Engineer: The target is a gammaproteobacterial antitoxin Xre/MbcA/ParS-like toxin-binding domain-containing protein.

Target sequence: MKSEIDIEVAKKLFHKIASEWSLTAAEINALLGGTGDIDDRQLTEEDILKISTIAGIYGALQTLFVDESQWRGWVRKPNSDWNGLSALDVMISGKLEDIQKVRNYLSAWGEQHNL

Starting antibody Fv, each chain numbered sequentially: VH: EVQLLESGGGLVQPGGSLRLSCAASGFFLFPVAMTWVRQAPGKGLEWVSAISFEPSSIYYADSVKGRFTISRDNSKNTLYLQMNSLRAEDTAVYYCAKRQINGSGIWGQGTMVTVSS VL: QSVLTQPPSASGTPGQSVSISCSGTYSNSENSLINWYQQVPGTAPKLLIYANDERRSGVPDRFSGSKSATSAFLAIGGLQSEDDADYYCSTYDNSLKAELFGGGTKLTVL

Modelled complex:
């Protein structure tokens, strides 16, 4: 199945996620590998793929946790599987593969807990 | 503020079709797993179908495979259940629900489907 | 093939305690998480207990959940008239990719 979201859905969804994770402008730019306001720039195909992967992380957290405070806070919590780095620390390299690493981590966790 | 609202139920003859809708507000459907659950009058809850944010993750109960199709329109934030070749045993209240952990944390109010001659 | 079995009915008087069982065989039972739902007739199910023993926000303390290897229990202490409802257990079966519900228990509070 093709998972296609249009540019406007992608922007709205990313703004929702950024707000829930309390991302700063610097963190947003690091995630997407650019500068400036996401609303003011033309999103590339890679940008849409990054946002779709980030949305996948956001959705997985809502499956793995019931409480809003737990899924909102998870991305900043130090993680021993990443030597004390948080998921956000891993993702702010701006490389799609690092964002996918966090996504794959949550998929493995869900499989381990029959989710 | 988070709500699910089903619609599209009604009376239909055996062999007929209906399309159910589930409009979501307060959250985005795209990144979350959604499910349809039905309940025949006076009976228990029965899982019908699920769709995850990964497009290839669509699942059906054996009783509806080949007749029902789950889908969503992310731009309208709406989940659908297309029901074809309806049978009397499909008579039920149909709920949409949002998956949390291994269950369903948010439910709609339900829409009644009656399949009768 | 997973089946969750609940007693079809239970009863009690206000102030008493009741326990509703949920038992069954499923492919990943030690890692499975049991949910409990309350359904007042004519309304949608409401999730009371998730992850075996965690109460949803707003659910009174008199509701509690527990689980052993193959059985789960919903305990309701200090029964009140509003507890008169149907109760369902459920679990996610990863082999079927489906939430499986128990047959339901009708709780009558006299």
């Amino acid at each position: 199945m093709k998972s296609e979201i249009d540019i406007e859905v992608a922007k709205k969804l990313f703004h929702k996620i950024a707000s829930e994770w309390s991302l700063t402008a610097a963190e947003i730019n690091a995630l997407l590998g650019g500068t400036g306001d996401i609303d003011d720039r033309q999103l590339t195909e890679e940008d849409i793929l990054k946002i779709s992967t980030i949305a996948g992380i956001y959705g997985a957290l809502q499956t793995l946790f019931v409480d809003e405070s737990q899924w909102r806070g998870w991305v900043r919590k130090p993680n021993s599987d990443w030597n004390g780095l948080s998921a956000l620390d891993v993702m702010i390299s701006g490389k799609l593969e690092d964002i996918q690493k966090v996504r794959n981590y949550l998929s493995a966790w869900g499989e381990q807990h029959n989710l | 503020e988070v709500q699910l609202l089903e619609s599209g139920g009604g009376l239909v003859q055996p062999g007929g079709s209906l399309r159910l809708s589930c409009a979501a507000s307060g959250f985005f459907l795209f990144p979350v797993a959604m499910t349809w659950v039905r309940q025949a009058p006076g009976k228990g809850l029965e899982w019908v179908s699920a769709i995850s944010f990964e497009p290839s993750s669509i699942y059906y109960a054996d009783s509806v495979k080949g007749r029902f199709t789950i889908s969503r329109d992310n731009s309208k934030n709406t989940l659908y259940l297309q029901m074809n070749s309806l049978r009397a045993e499909d008579t039920a209240v149909y709920y949409c629900a949002k998956r949390q952990i291994n269950g369903s944390g948010i439910w709609g109010q339900g829409t009644m489907v009656t399949v009768s001659s | 093939q997973s089946v969750l079995t609940q007693p079809p009915s239970a009863s009690g008087t206000p102030g008493q305690s009741v326990s509703i069982s949920c038992s069954g065989t499923y492919s990943n039972s030690e890692n499975s998480l049991i949910n409990w739902y309350q359904q007042v007739p004519g309304t949608a199910p409401k999730l009371l207990i998730y992850a075996n023993d965690e109460r949803r926000s707003g659910v009174p303390d008199r509701f509690s959940g527990s689980k052993s290897a193959t059985s789960a229990f919903l305990a309701i202490g200090g029964l009140q008239s509003e507890d008169d409802a149907d109760y369902y257990c459920s679990t996610y079966d990863n082999s079927l990719k489906a939430e499986l519900f128990g047959g339901g228990t009708k709780l009558t509070v006299l």

Analyst: All structures and binding effects here are computed predictions, presumably reasonable but unmeasured.

Engineer: Light-chain Tyr92 rests against target Leu115. Does the p.Tyr92Ser variant show enhanced predicted affinity over the start?

Analyst: Yes, enhanced, and it becomes the reference. Serine contacts target Asn114 and hydrogen-bonds to its backbone, so a small polar group may suit this tail of the target better than a ring.

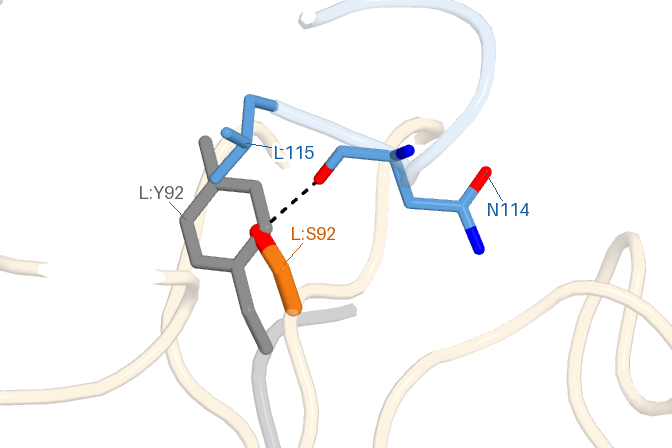
Light-chain p.Tyr92Ser beside target Asn114 and Leu115, with the old side chain gray, the new orange and the target blue. Only one of the repeated predictions is pictured each time, with dashes for its possible hydrogen bonds; the text follows the consensus of the predictions, so the two can differ.

Engineer: Heavy-chain Pro31 contacts target Leu13, Ala55 and Tyr58, and heavy-chain Phe53 meets target Gly59, Ala60, Thr63 and Arg103. Is p.Pro31Gly/p.Phe53Tyr worth pursuing?

Analyst: Yes, it is predicted to bind better, and both mutations join the reference. Glycine only grazes the target. Tyrosine lies against target Ala60, Thr63 and Leu64, its backbone hydrogen-bonding to Arg103, while the backbone of heavy-chain Ala33 gains a bond to target Thr63. Removing proline may let the loop settle closer, but neither mutation can be credited alone.

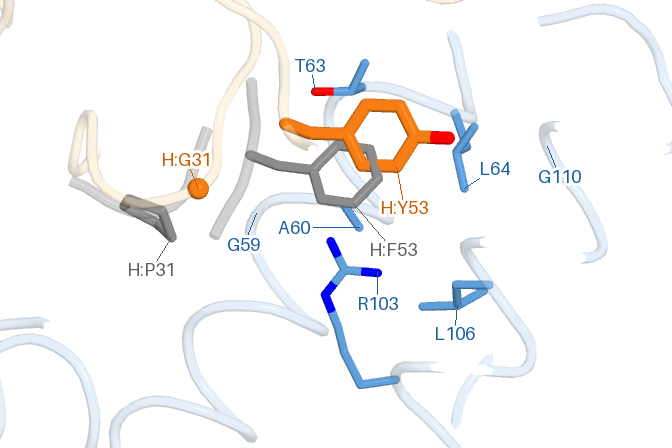
Heavy-chain p.Pro31Gly/p.Phe53Tyr with target Gly59, Ala60, Thr63, Leu64 and Arg103.

Engineer: Light-chain framework residue Tyr50 leans on target Val66, and light-chain Ser57 skims target Asp67. Would p.Tyr50Thr/p.Ser57Tyr be worth keeping?

Analyst: No, predicted binding declines sharply. Neither new residue holds a contact, and heavy-chain Lys98 loses its hydrogen bond to target Gln62. Threonine is probably too short to cover the valine.

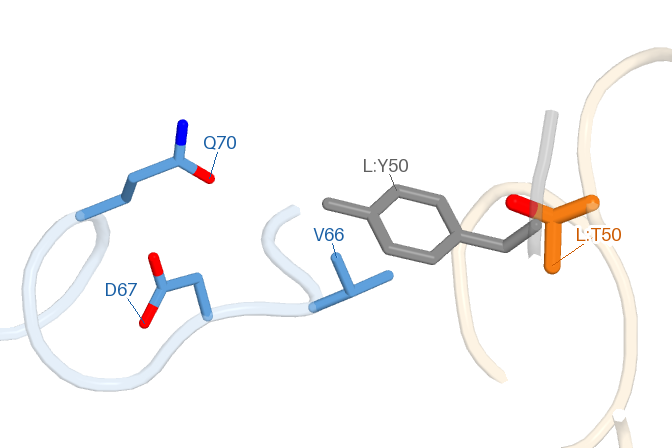
Light-chain p.Tyr50Thr with target Val66, Asp67 and Gln70.

Engineer: Heavy-chain Phe27 brushes target Lys16 and Gln62, and heavy-chain Val32 sits against target Gly59 and Gln62. Does p.Phe27Glu/p.Val32Asn enhance affinity?

Analyst: No, predicted affinity is greatly diminished, and no reliable binding arrangement emerges. Making two hydrophobic residues polar may unsettle CDR-H1.

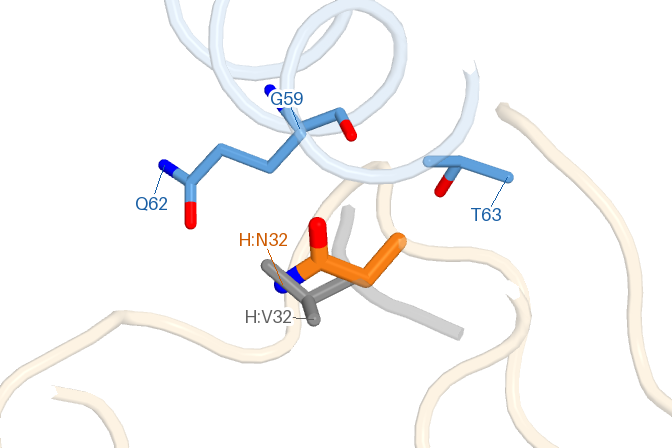
Heavy-chain p.Val32Asn with target Gly59, Gln62 and Thr63.

Engineer: Heavy-chain Phe30 nestles among target Glu4, Ile5, Leu13, Ser52 and Ala55, while light-chain Ser95 grazes target Asn114 and Leu115. Is p.Phe30Glu/p.Ser95Gln worth pursuing?

Analyst: No, it is expected to bind far worse, and its placement is uncertain. Putting a charge into a largely nonpolar pocket is a plausible cause.

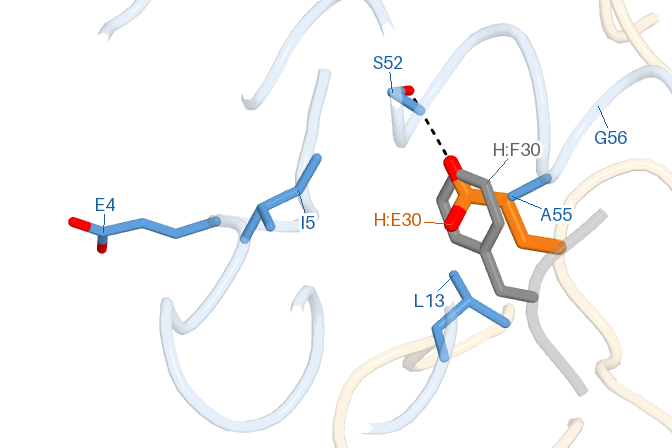
Heavy-chain p.Phe30Glu with target Glu4, Ile5, Leu13 and Ala55.

Engineer: Would p.Phe30Lys/p.Asn31Thr be worth keeping? It replaces the same heavy-chain pocket residue, plus light-chain Asn31, which lightly touches target Asn114.

Analyst: No, modelled binding declines steeply, again without a dependable pose. With either charge faring badly, the pocket seems to need a hydrophobic group, though both variants carry a second mutation.

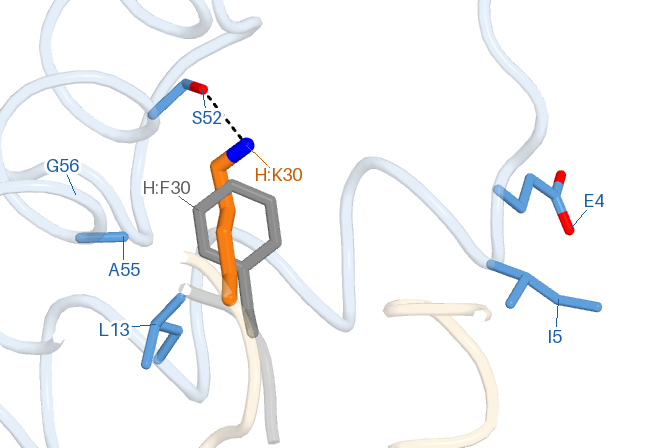
Heavy-chain p.Phe30Lys with target Glu4, Ile5, Leu13 and Ala55.

Engineer: Heavy-chain Val32 contacts target Gly59 and Gln62, and heavy-chain Gln100 hydrogen-bonds to the target backbone at Gln62, Phe65 and Val66. Does p.Val32Ile/p.Gln100Asn enhance affinity?

Analyst: No, computed affinity is much diminished. Isoleucine keeps valine's contacts, but the shorter asparagine misses the bond to target Val66. Heavy-chain Tyr53 and Glu54 also lose their hydrogen bond and salt bridge to target Arg103, suggesting that small size changes shift the wider fit.

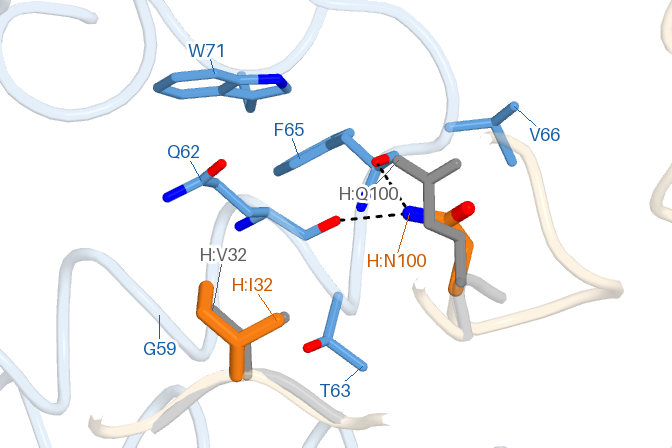
Heavy-chain p.Val32Ile/p.Gln100Asn with target Gly59, Gln62, Phe65 and Val66.

Engineer: Heavy-chain Gly26 and Pro55 just reach target Lys16 and Arg103, respectively. Is p.Gly26Ala/p.Pro55Ile worth pursuing?

Analyst: No, it is predicted to bind worse. Isoleucine picks up target Glu4, but heavy-chain Phe30 loses target Ser52. Glycine and proline often set loop shape, which may matter more than added contact.

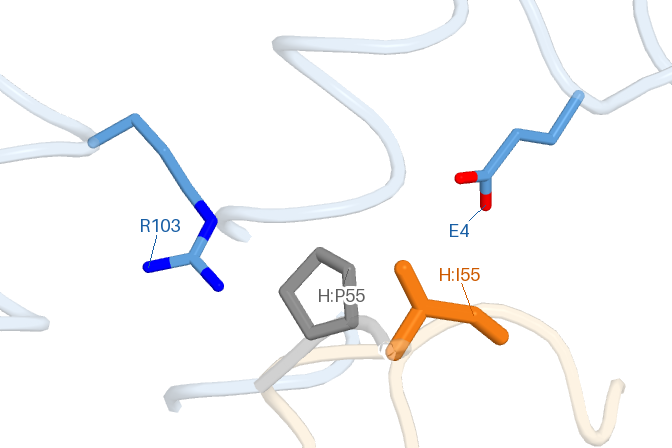
Heavy-chain p.Pro55Ile with target Glu4 and Arg103.

Engineer: Heavy-chain Tyr53 engages target Ala60, Thr63, Leu64 and Arg103, and light-chain Leu96 rests on target Leu115. Would p.Tyr53Ala/p.Leu96Met be worth keeping?

Analyst: No, expected binding drops greatly. Neither replacement stays in contact, and heavy-chain Glu54 loses its hydrogen bond to target Ser107. Alanine probably leaves a gap where the ring covers the target helix.

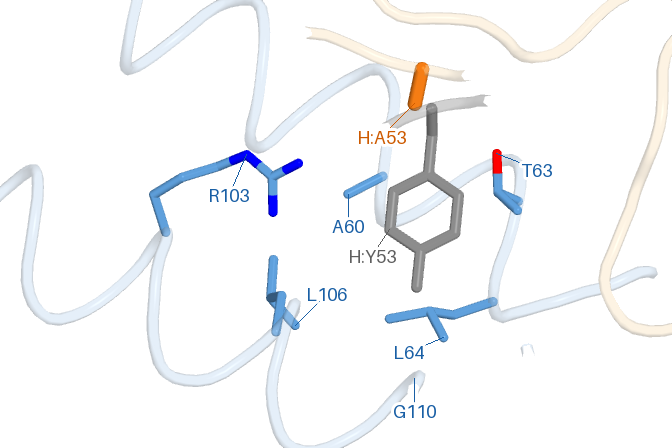
Heavy-chain p.Tyr53Ala with target Ala60, Thr63, Leu64 and Arg103.

Engineer: Light-chain Asn31 skims target Asn114, and light-chain Leu96 meets target Leu115. Does p.Asn31Gly/p.Leu96Tyr enhance affinity over the reference?

Analyst: No, predicted affinity is diminished. Glycine keeps the faint contact, but tyrosine finds no lasting partner. As with methionine, the replacement may fit the target's terminal leucine less well.

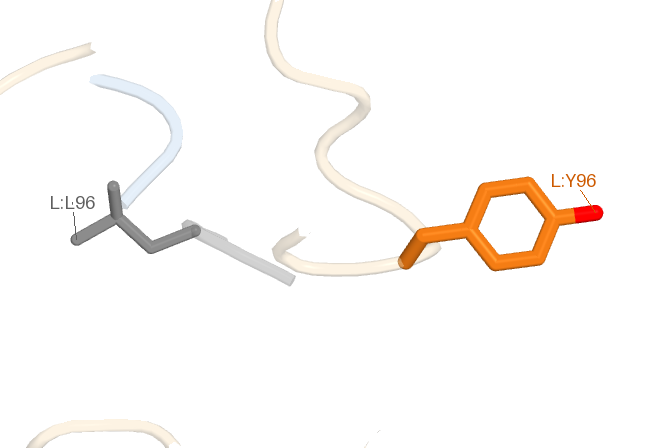
Light-chain p.Leu96Tyr, with the old binder overlaid on the new pose and no target residue close enough to draw.

Engineer: Heavy-chain Gly31 lightly touches target Gly59 and Ala60, and heavy-chain Asn102 just reaches target Leu115. Is p.Gly31Tyr/p.Asn102Ile worth pursuing?

Analyst: No, it is predicted to bind far worse, with no trustworthy placement. A bulky ring may not fit so near the target helix, though the isoleucine could also contribute.

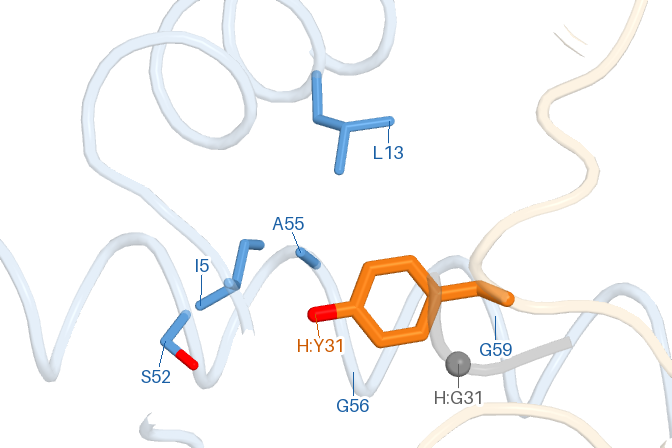
Heavy-chain p.Gly31Tyr with target Ile5, Leu13, Ala55, Gly56 and Gly59.

Engineer: Heavy-chain Arg99 brushes target Thr63, and light-chain Arg56 lies against target Val66. Would p.Arg99Leu/p.Arg56Asn be worth keeping?

Analyst: No, modelled binding declines. Leucine only grazes target Gln62 and Thr63, and asparagine makes no stable contact. It probably lacks the reach of arginine's long, partly nonpolar side chain.

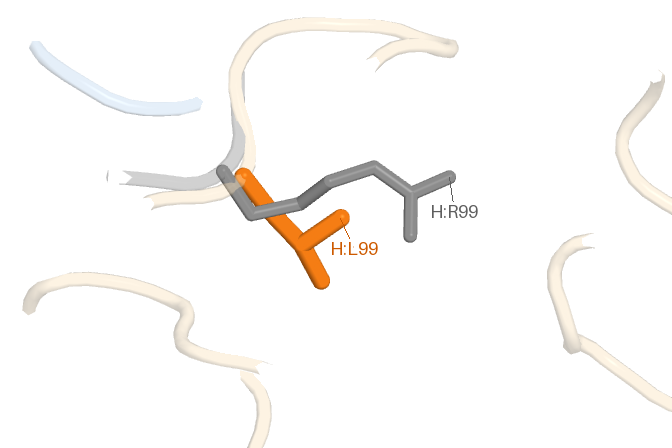
Heavy-chain p.Arg99Leu, with no target residue near enough to draw.

Engineer: Heavy-chain Phe30 sits among target Glu4, Ile5, Leu13, Ser52 and Ala55. Does p.Phe30Trp alone enhance affinity?

Analyst: No, predicted affinity is greatly diminished. Tryptophan stays in the pocket and reaches target Val9 and Ala10, but heavy-chain Val32 loses target Gly59, and heavy-chain Tyr53 loses target Leu64 and its bond to Arg103. The larger ring may prop these loops away from the target.

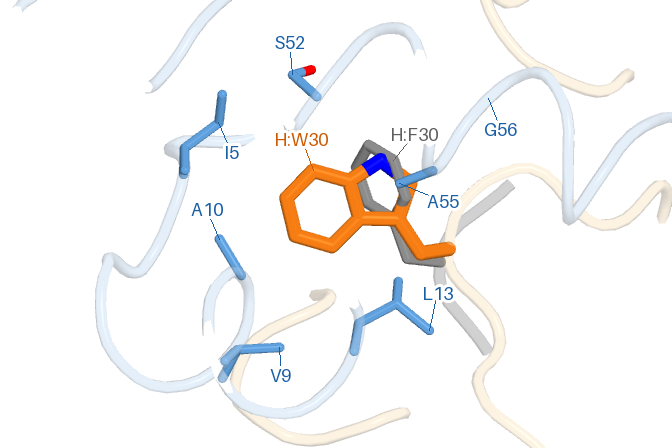
Heavy-chain p.Phe30Trp with target Ile5, Val9, Ala10, Leu13 and Ala55.

Engineer: Heavy-chain Ile101 contacts target Leu64, Phe65 and Leu115, and forms a backbone-to-backbone hydrogen bond with target Thr63. Is p.Ile101Tyr worth pursuing?

Analyst: Yes, it is expected to bind better, and it becomes the reference. Tyrosine keeps the backbone bond and target Leu115 but gives up Leu64 and Phe65, while heavy-chain Lys98 loses its bond to target Gln62. These contacts do not explain the gain.

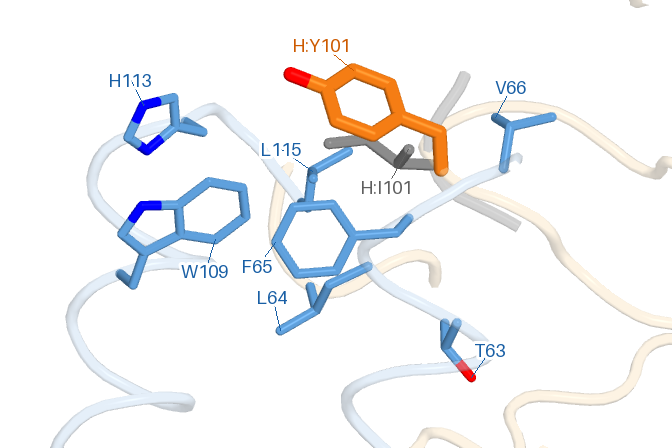
Heavy-chain p.Ile101Tyr with target Thr63, Leu64, Phe65 and Leu115.

Engineer: Which design is best overall?

Analyst: The one combining light-chain p.Tyr92Ser with heavy-chain p.Pro31Gly/p.Phe53Tyr/p.Ile101Tyr. It is predicted to bind far better than the start, with a confidently modelled interface.

Final sequence: VH: EVQLLESGGGLVQPGGSLRLSCAASGFFLFGVAMTWVRQAPGKGLEWVSAISYEPSSIYYADSVKGRFTISRDNSKNTLYLQMNSLRAEDTAVYYCAKRQYNGSGIWGQGTMVTVSS VL: QSVLTQPPSASGTPGQSVSISCSGTYSNSENSLINWYQQVPGTAPKLLIYANDERRSGVPDRFSGSKSATSAFLAIGGLQSEDDADYYCSTSDNSLKAELFGGGTKLTVL

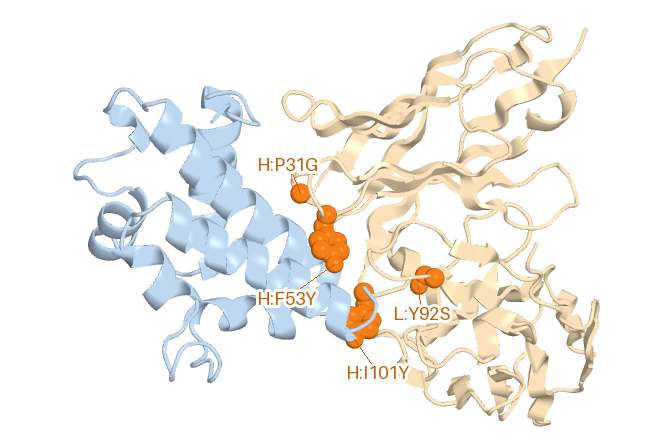
The final complex, with the target pale blue, the binder pale orange and the side chains changed from the start as orange spheres.

Engineer: What does this target want from a binder?

Analyst: The predictions favor heavy-chain aromatics against its helices: Phe28 on target Lys12, Leu13 and Lys16, Phe30 in the nonpolar pocket, and Tyr53 across target Ala60, Thr63 and Leu64. Compact heavy-chain Gly31 and Val32 seem to allow a close approach. For polar anchors, heavy-chain Glu54 pairs with target Arg103, heavy-chain Gln100 reaches the backbone of target Val66, and the backbones of heavy-chain Ala33 and Tyr101 bond to target Thr63. On the light chain, they favor Tyr50 covering target Val66, Leu96 against target Leu115, and a small polar residue at position 92.

They argue against charge or extra bulk at heavy-chain position 30. Less certainly, since those mutations come in pairs, they also disfavor enlarging heavy-chain positions 31 and 32, or shortening heavy-chain Tyr53 or the side chains that reach target Val66.